# Side-chain swaps in a minibinder against toxin Doc

The target is toxin Doc from Actinomycetes.

Target sequence: MIVYLKLEDVLVAHRVVTGTEHDAVRDLGLLQSAVDRPSATVFGDDAYPTVWEKAAALLESLARNHGFVDGNKRTAWVATWAFLEVNGHPLADWFDQDAAEDLVLAVAQGRLDVKRVASELVKFGCG

Starting binder: MSVSFKKLEEKVEKILDRFSDYDEEVEEALDELEEELKKSKGDSKEEQAYIEAFLYILEMAKKKPVHDFRRLLKIFLFFIKYFDKLVVF

Folding the sequences together gives this model.
Amino acid sequence: MIVYLKLEDVLVAHRVVTGTEHDAVRDLGLLQSAVDRPSATVFGDDAYPTVWEKAAALLESLARNHGFVDGNKRTAWVATWAFLEVNGHPLADWFDQDAAEDLVLAVAQGRLDVKRVASELVKFGCG
Amino acid sequence: MSVSFKKLEEKVEKILDRFSDYDEEVEEALDELEEELKKSKGDSKEEQAYIEAFLYILEMAKKKPVHDFRRLLKIFLFFIKYFDKLVVF
């Protein structure tokens, strides 16, 4: 059973990456929509069937929706891996940070579909 | 006083290992963590931001005690584990 993040988890991730004590939220509704996307269904079936596709949907929505004033890409990365971690898929102890940045930038620019993002995310996990 | 993220990690892991459900023992353990963090100072701006995020997590965990505290503590562990590695961009 998948453990989905709540809005509060994404707000914590944002605080961690920006070092701010204030909510720098531009649009709370866009943040809630991003948080809800991984659990989306179409005619009763999951729109994103695998945990990796759910993670990709979360990454894409947070990186592109601009729900925060600043730090959307970093928050998207951190929140996505928090989601994967609580679902038993830890981030590797070492990973290519330039590749991670390139992936998130490509996602924010709309250059990758969800299935491709999911396959790229797998490469950063433990085994 | 400097914060020891390794000791915090061990304490959170112990709570998760011992308790499935929120009860008075969990509440006491979370209160002890909160008091320790309130006395702590980060040695850097990044460490201080983590302390503030952890205090927020503990506050939320006490407000929603059923299964939500376990999810929040697992996220706490994630941030501790990747403290130096999440400032990629």
């Amino acid at each position: 059973m998948i453990v989905y993040l709540k809005l509060e988890d994404v707000l914590v991730a944002h605080r961690v990456v920006t070092g701010t004590e204030h909510d720098a939220v531009r649009d709370l509704g866009l943040l809630q929509s991003a948080v809800d996307r991984p659990s989306a269904t179409v005619f009763g079936d999951d729109a994103y069937p695998t945990v990796w596709e759910k993670a990709a949907a979360l990454l894409e929505s947070l990186a592109r929706n601009h729900g925060f004033v600043d730090g959307n890409k970093r928050t998207a990365w951190v929140a996505t891996w928090a989601f994967l971690e609580v679902n038993g898929h830890p981030l590797a102890d070492w990973f290519d940070q330039d590749a991670a940045e390139d992936l998130v930038l490509a996602v924010a620019q709309g250059r990758l579909d969800v299935k491709r993002v999911a396959s790229e995310l797998v490469k950063f996990g433990c085994g | 006083m400097s914060v020891s993220f390794k000791k915090l990690e061990e304490k959170v892991e112990k709570i998760l290992d011992r308790f499935s459900d929120y009860d008075e023992e969990v509440e006491e353990a979370l209160d002890e963590l909160e008091e320790e963090l309130k006395k702590s100072k980060g040695d850097s701006k990044e460490e201080q931001a983590y302390i503030e995020a952890f205090l927020y997590i503990l506050e939320m965990a006490k407000k929603k005690p059923v299964h939500d505290f376990r999810r929040l503590l697992k996220i706490f562990l994630f941030f501790i584990k990747y403290f130096d590695k999440l400032v990629v961009f």

All structures and binding outcomes described here are computed predictions, not experimental measurements.

Round 1. F89V replaces the binder's last residue, which rests against Lys73, Arg74, Trp77, Ala100, Glu101 and Val104 of the target. Predicted binding is essentially unchanged, and the starting design remains the incumbent, the best design so far. Valine keeps only the Trp77 contact, so the ring's broad footprint seems to contribute less than its size suggests.

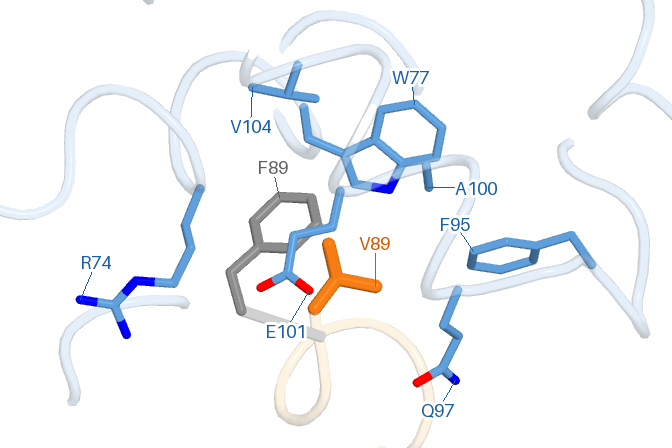
F89V near target Arg74, Trp77 and Glu101, with the old side chain in gray, the new one in orange and target residues in blue. Only one of the repeated predictions is pictured each time, with dashes for its possible hydrogen bonds; some don't hold up in repeat predictions, and the text doesn't count them.

Round 2. L72R+F79Q+K81H alters the binder's fourth helix. Leu72 grazes target Glu8 and Asp9, Phe79 sits on target Val12, Ala13, Val16 and Val78, and Lys81 brushes target Pro90 and Asp93. The variant ranks far lower and is dropped. No reliable bound arrangement emerges. A polar glutamine facing a hydrophobic patch is a plausible cause, although the swaps are not separated.

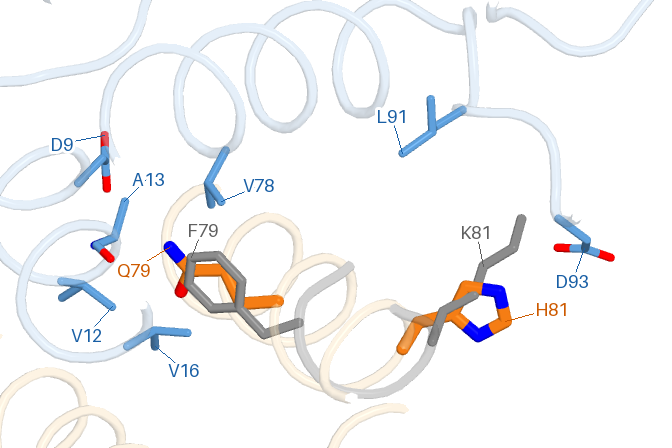
F79Q and K81H with target Val12, Ala13, Val16, Val78 and Asp93.

Round 3. R71W+F78M changes the same helix. Arg71 forms salt bridges with target Glu8 and Asp9 and lies against Val3 and Lys6, while Phe78 covers target Trp81, Ala82 and Glu85. The predicted effect is strongly negative, so neither swap is kept. The model cannot place this binder with confidence. Tryptophan has no charge to pair with the acids and methionine lacks a flat ring, and either loss could matter.

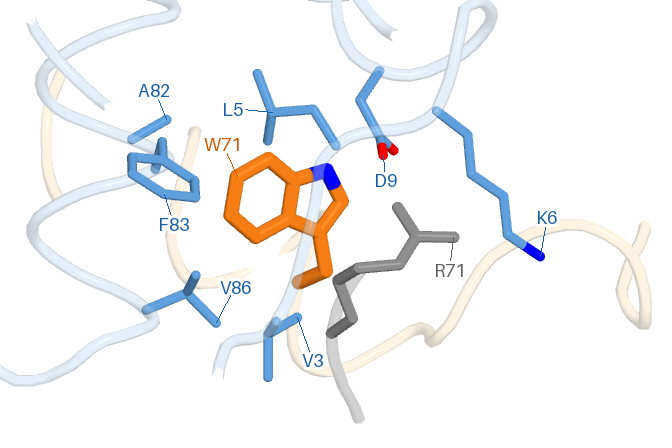
R71W with target Val3, Lys6 and Asp9.

Round 4. D68E lengthens an acid at the start of the fourth helix, where Asp68 pairs with target Lys6 and lies near the like-charged Glu8. The design ranks level with the incumbent, which stays. Glutamate preserves the salt bridge, adds packing against Lys6 and no longer sits close to Glu8. Either acid apparently serves here.

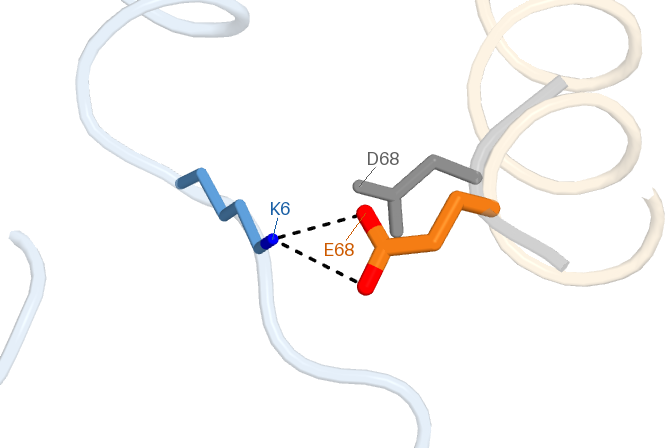
D68E beside target Lys6.

Round 5. F78W enlarges the binder ring that lies on target Trp81, Ala82 and Glu85. This swap is expected to reduce affinity sharply and is set aside. Tryptophan reaches the same residues, but the binder shifts on the target. The larger indole probably cannot fit without displacing the helix that carries it.

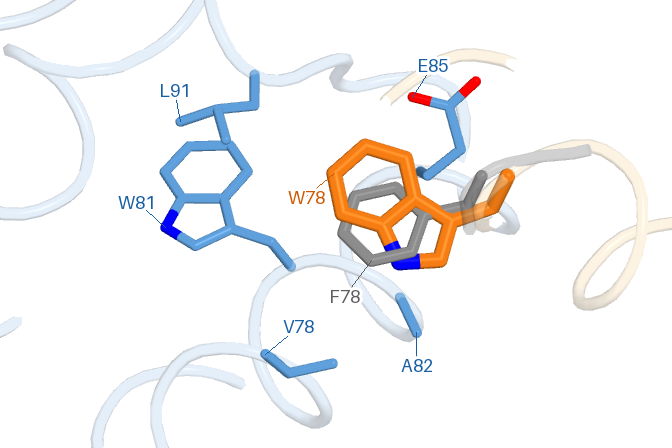
F78W with target Trp81, Ala82 and Glu85.

Round 6. A49E+Y50H modifies the binder's third helix, where Ala49 touches target Gly19 and Tyr50 leans on target Val16. No clear difference in binding is predicted, and the incumbent stands. Both new side chains only skim their partners, while binder Met60 settles against target Glu8. This edge of the interface seems to tolerate these polar replacements, at least in combination.

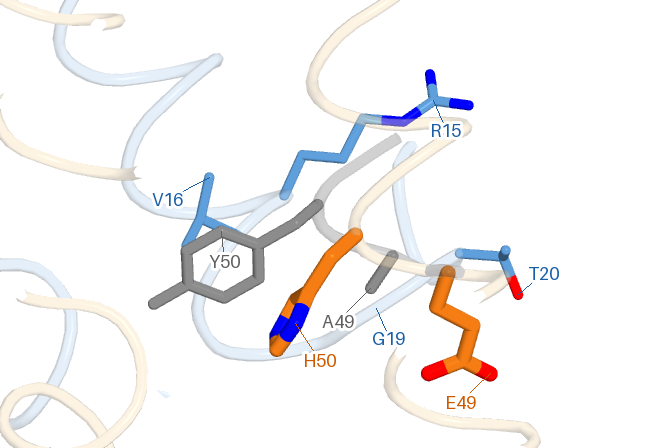
A49E and Y50H near target Val16 and Gly19.

Round 7. L72N+K74M+F89Y involves Leu72, which just reaches target Glu8 and Asp9, Lys74, in faint contact with target Val86, and the terminal Phe89 on the patch around target Trp77. The result is a poorer predicted binder and is not retained. Met74 now packs against Val86, but Tyr89 holds only Glu101. Binder Arg71 gains a hydrogen bond to the backbone of target Tyr4 and loses its salt bridge to Glu8. That lost pairing may contribute, though no individual swap can be blamed.

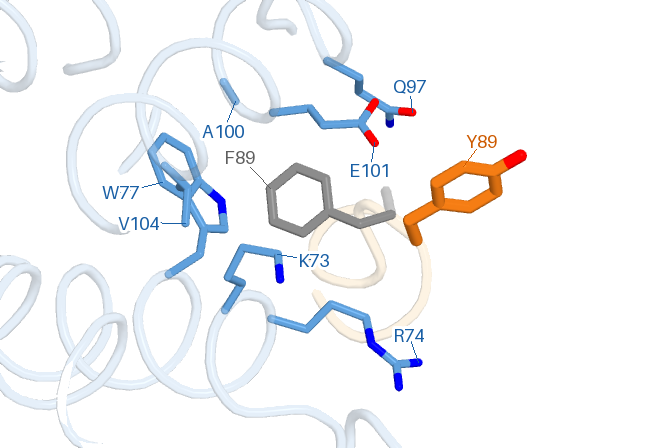
F89Y with target Arg74, Trp77 and Glu101.

Round 8. M60T shortens a third-helix residue that makes only glancing contact with target Glu8. The design ranks higher and becomes the incumbent. Thr60 packs against Glu8, and a compact, polar side chain may suit this charged neighbor better than a long, flexible hydrophobic one. The contact change is modest, so the explanation is tentative.

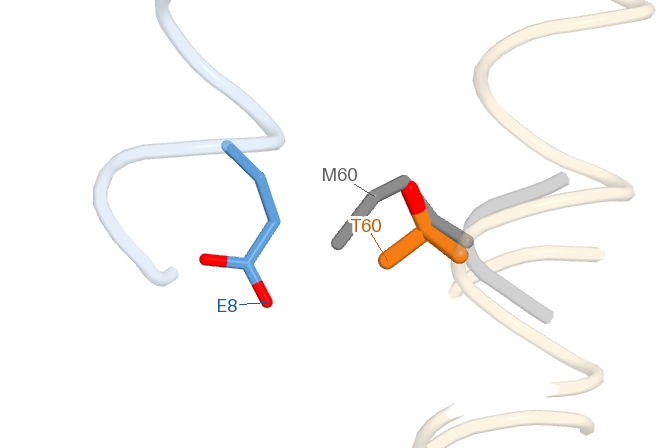
M60T beside target Glu8.

Round 9. A49N puts an amide in place of the binder methyl group that touches target Gly19. The predicted effect is neutral, leaving the M60T design in place. Asn49 still meets Gly19. Elsewhere, binder Val87 picks up target Val17, and Thr60 loses its packing on Glu8. Position 49 again appears permissive.

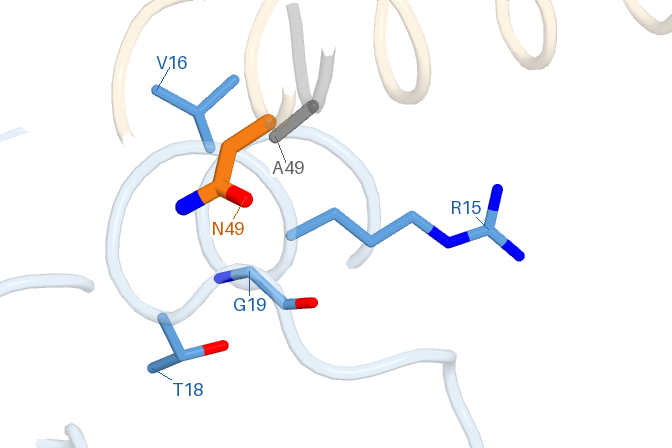
A49N near target Val16 and Gly19.

Round 10. D68F+F89L replaces the acid paired with target Lys6 and the ring lying on target Arg74, Trp77, Ala100, Glu101 and Val104. The variant is predicted to bind much more weakly and is discarded. Phe68 hardly reaches Lys6, Leu89 retains only Trp77, and binder Arg71 loses its bridge to Glu8. Since valine at 89 shrinks the footprint similarly without penalty in round 1, suspicion falls on the bulky hydrophobe at 68, although it is not tested alone.

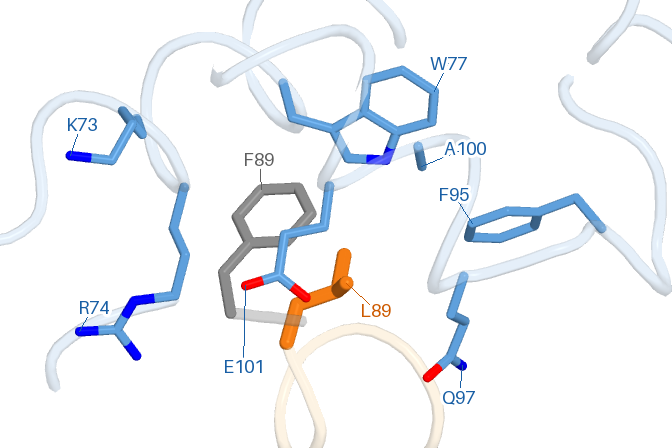
F89L with target Arg74, Trp77 and Glu101.

Round 11. A49N+E52D+Y56M reworks the third helix. Ala49 touches target Gly19, Glu52 sits near the like-charged target Glu21, and Tyr56 lies across target Glu8, Val12 and Arg15. This combination is a better predicted binder, and all three swaps enter the incumbent. Asp52 trades the proximity to Glu21 for a salt bridge and packing with Arg15. Met56 fits against Leu11, Val12 and Arg15, and Asn49 adds Val16. The gain comes even though binder Asp68 loses its bridge to Lys6. Because A49N alone is neutral, the new charge pair and the flexible hydrophobe are the likelier sources, but their shares are unknown.

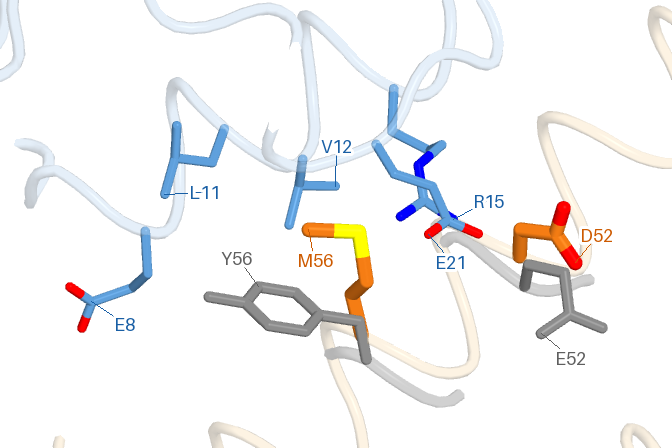
Y56M and E52D with target Leu11, Val12, Arg15 and Glu21.

Round 12. F78M+F89V removes two binder rings: Phe78, on target Trp81, Ala82 and Glu85, and Phe89, now on target Lys73, Arg74, Glu101 and Val104. The design ranks lower, and the incumbent is unchanged. Each replacement keeps its predecessor's partners, so the contacts do not explain the decline. The earlier neutrality of F89V points toward position 78.

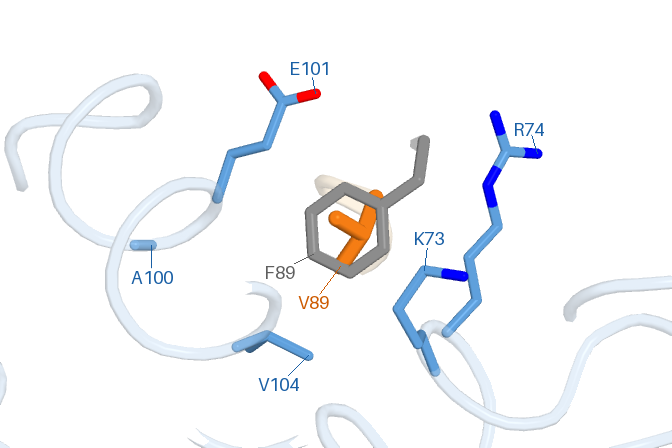
F89V with target Lys73, Arg74, Glu101 and Val104.

Round 13. F78M is made alone, at the ring covering target Trp81, Ala82 and Glu85. The predicted effect is negative, and Phe78 stays. Methionine touches the same residues, and binder Asp68 regains its bridge to Lys6. This swap by itself could account for round 12. Taken with F78W, it suggests that the site is sensitive to shape, with a rigid phenyl ring fitting better than a flexible chain or a larger ring.

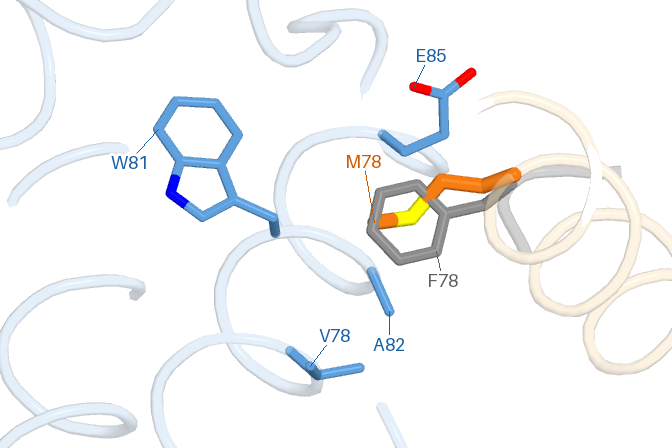
F78M with target Trp81, Ala82 and Glu85.

Round 14. D43K+F78M+Y82D combines the same Phe78 swap with changes at Asp43, a loop residue without a stable target contact, and Tyr82, which packs against target Leu91 and hydrogen-bonds to its backbone. Weaker binding is predicted, and the set is rejected. Lys43 also finds no steady partner, and Met78 keeps the ring's neighbors. Asp82 gives up Leu91 and brings negative charge near target Glu85. That looks unfavorable, but F78M already carries a penalty, so any added cost is uncertain.

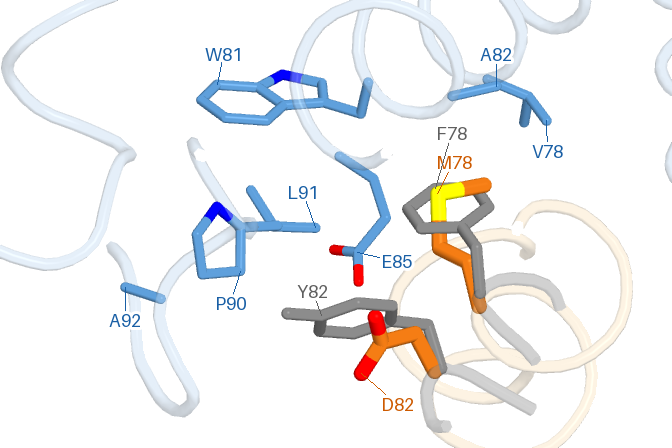
F78M and Y82D with target Trp81, Glu85 and Leu91.

Round 15. R71A+V87I+F89Y alters Arg71, bridged to target Glu8 and Asp9, Val87, lightly touching target Arg74, and Phe89, against target Lys73, Arg74, Glu101 and Val104. The variant is a much poorer predicted binder and goes no further. Ala71 loses the salt bridges and merely brushes target Val86, Ile87 has no lasting contact, and Tyr89 keeps the same partners. Removal of the arginine is the most likely cause, consistent with round 3.

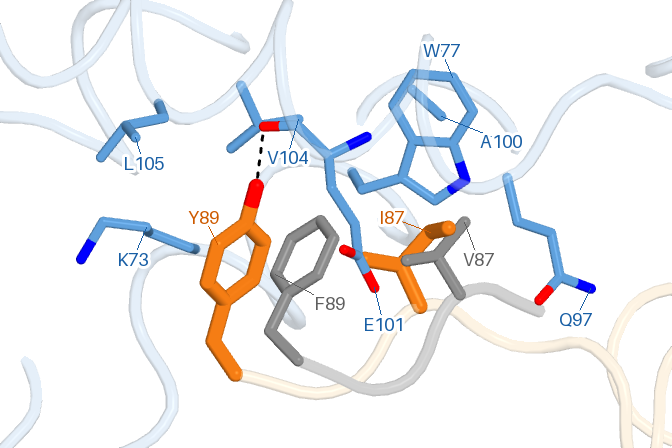
F89Y and V87I near target Lys73, Trp77, Glu101 and Val104.

Round 16. Y50T+R71Q replaces the binder ring on target Val16 and the arginine paired with target Glu8 and Asp9. A large reduction in affinity is expected, so the incumbent holds. Thr50 scarcely reaches Val16, and binder Met56 and Thr60 lose their packing on Arg15 and Glu8, respectively. Gln71 hydrogen-bonds to target Asp9 and the Tyr4 backbone. Neutral hydrogen bonds may be a poor substitute for positive charge at this acidic spot, though Y50T could share the blame.

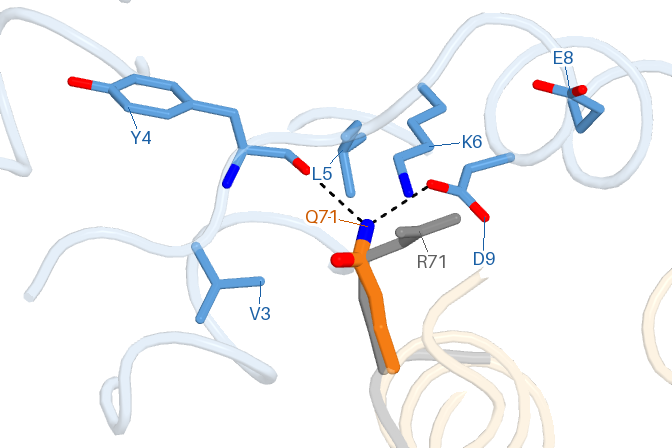
R71Q with target Tyr4, Glu8 and Asp9.

Round 17. D43K+K81R changes the loop residue Asp43, which has no consistent target partner, and Lys81 of the fourth helix, which skims target Pro90 and Asp93. The pair is predicted to bind more tightly and is adopted as the incumbent. Arg81 forms a salt bridge with target Glu85, while Lys43 still makes no stable contact. Binder Tyr82 loses its hydrogen bond to Leu91 but gains packing on Val78. Arginine's longer reach plausibly explains the gain, although an indirect effect of D43K cannot be excluded.

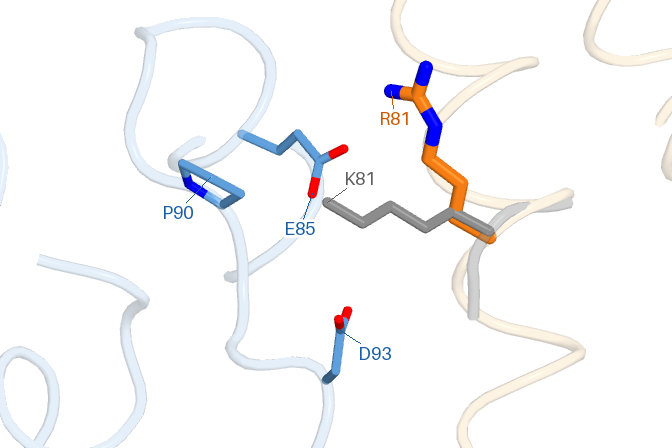
K81R with target Glu85, Pro90 and Asp93.

Round 18. Y50L exchanges the binder ring on target Val16 for an aliphatic side chain. The design ranks lower, and Tyr50 is retained. Leucine still packs against Val16, but binder Asp52, Thr60 and Tyr82 lose packing contacts while Asp68, Arg71 and Leu72 gain some. Given the tolerance of histidine in round 6, a flat ring here may help seat the third helix.

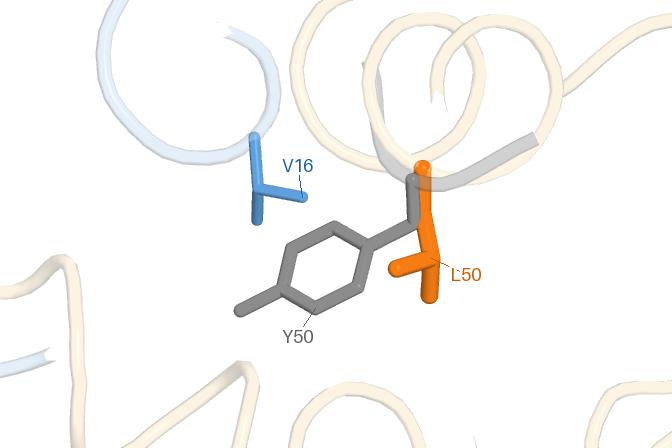
Y50L beside target Val16.

The best design overall is that of round 17, carrying D43K+A49N+E52D+Y56M+M60T+K81R. It ranks far higher than the starting binder, and its interface is predicted with confidence.

Final binder: MSVSFKKLEEKVEKILDRFSDYDEEVEEALDELEEELKKSKGKSKEEQNYIDAFLMILETAKKKPVHDFRRLLKIFLFFIRYFDKLVVF

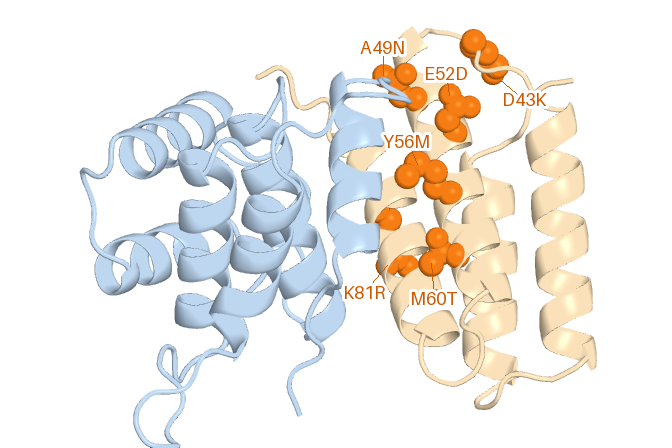
The final complex, with the target in pale blue, the binder in pale orange and side chains that differ from the start as orange spheres.

The predictions favor a hydrophobic center flanked by matched charges. Binder Phe79 covers target Val12, Ala13, Val16 and Val78, supported by Met56 and Ile57 on Val12 and Tyr82 on Val78 and Leu91. Phenylalanine is preferred at 78, against target Trp81 and Ala82, and a ring at 50, against Val16. Around this center, the favored pattern is Arg71 facing target Glu8 and Asp9, Asp52 facing Arg15, Arg81 facing Glu85, an acid at 68 facing Lys6, and a compact threonine at 60 beside Glu8. Binder Lys85 also pairs with target Asp93, though that position is not varied. Position 49 is permissive, and 89 accepts valine.

The predictions argue most directly against tryptophan or methionine at 78 and leucine at 50. Evidence from combined swaps also discourages removing the charge at 71, which accompanies a large predicted loss each time, and, less firmly, placing a polar residue at 79, a bulky hydrophobe at 68 or an acid at 82.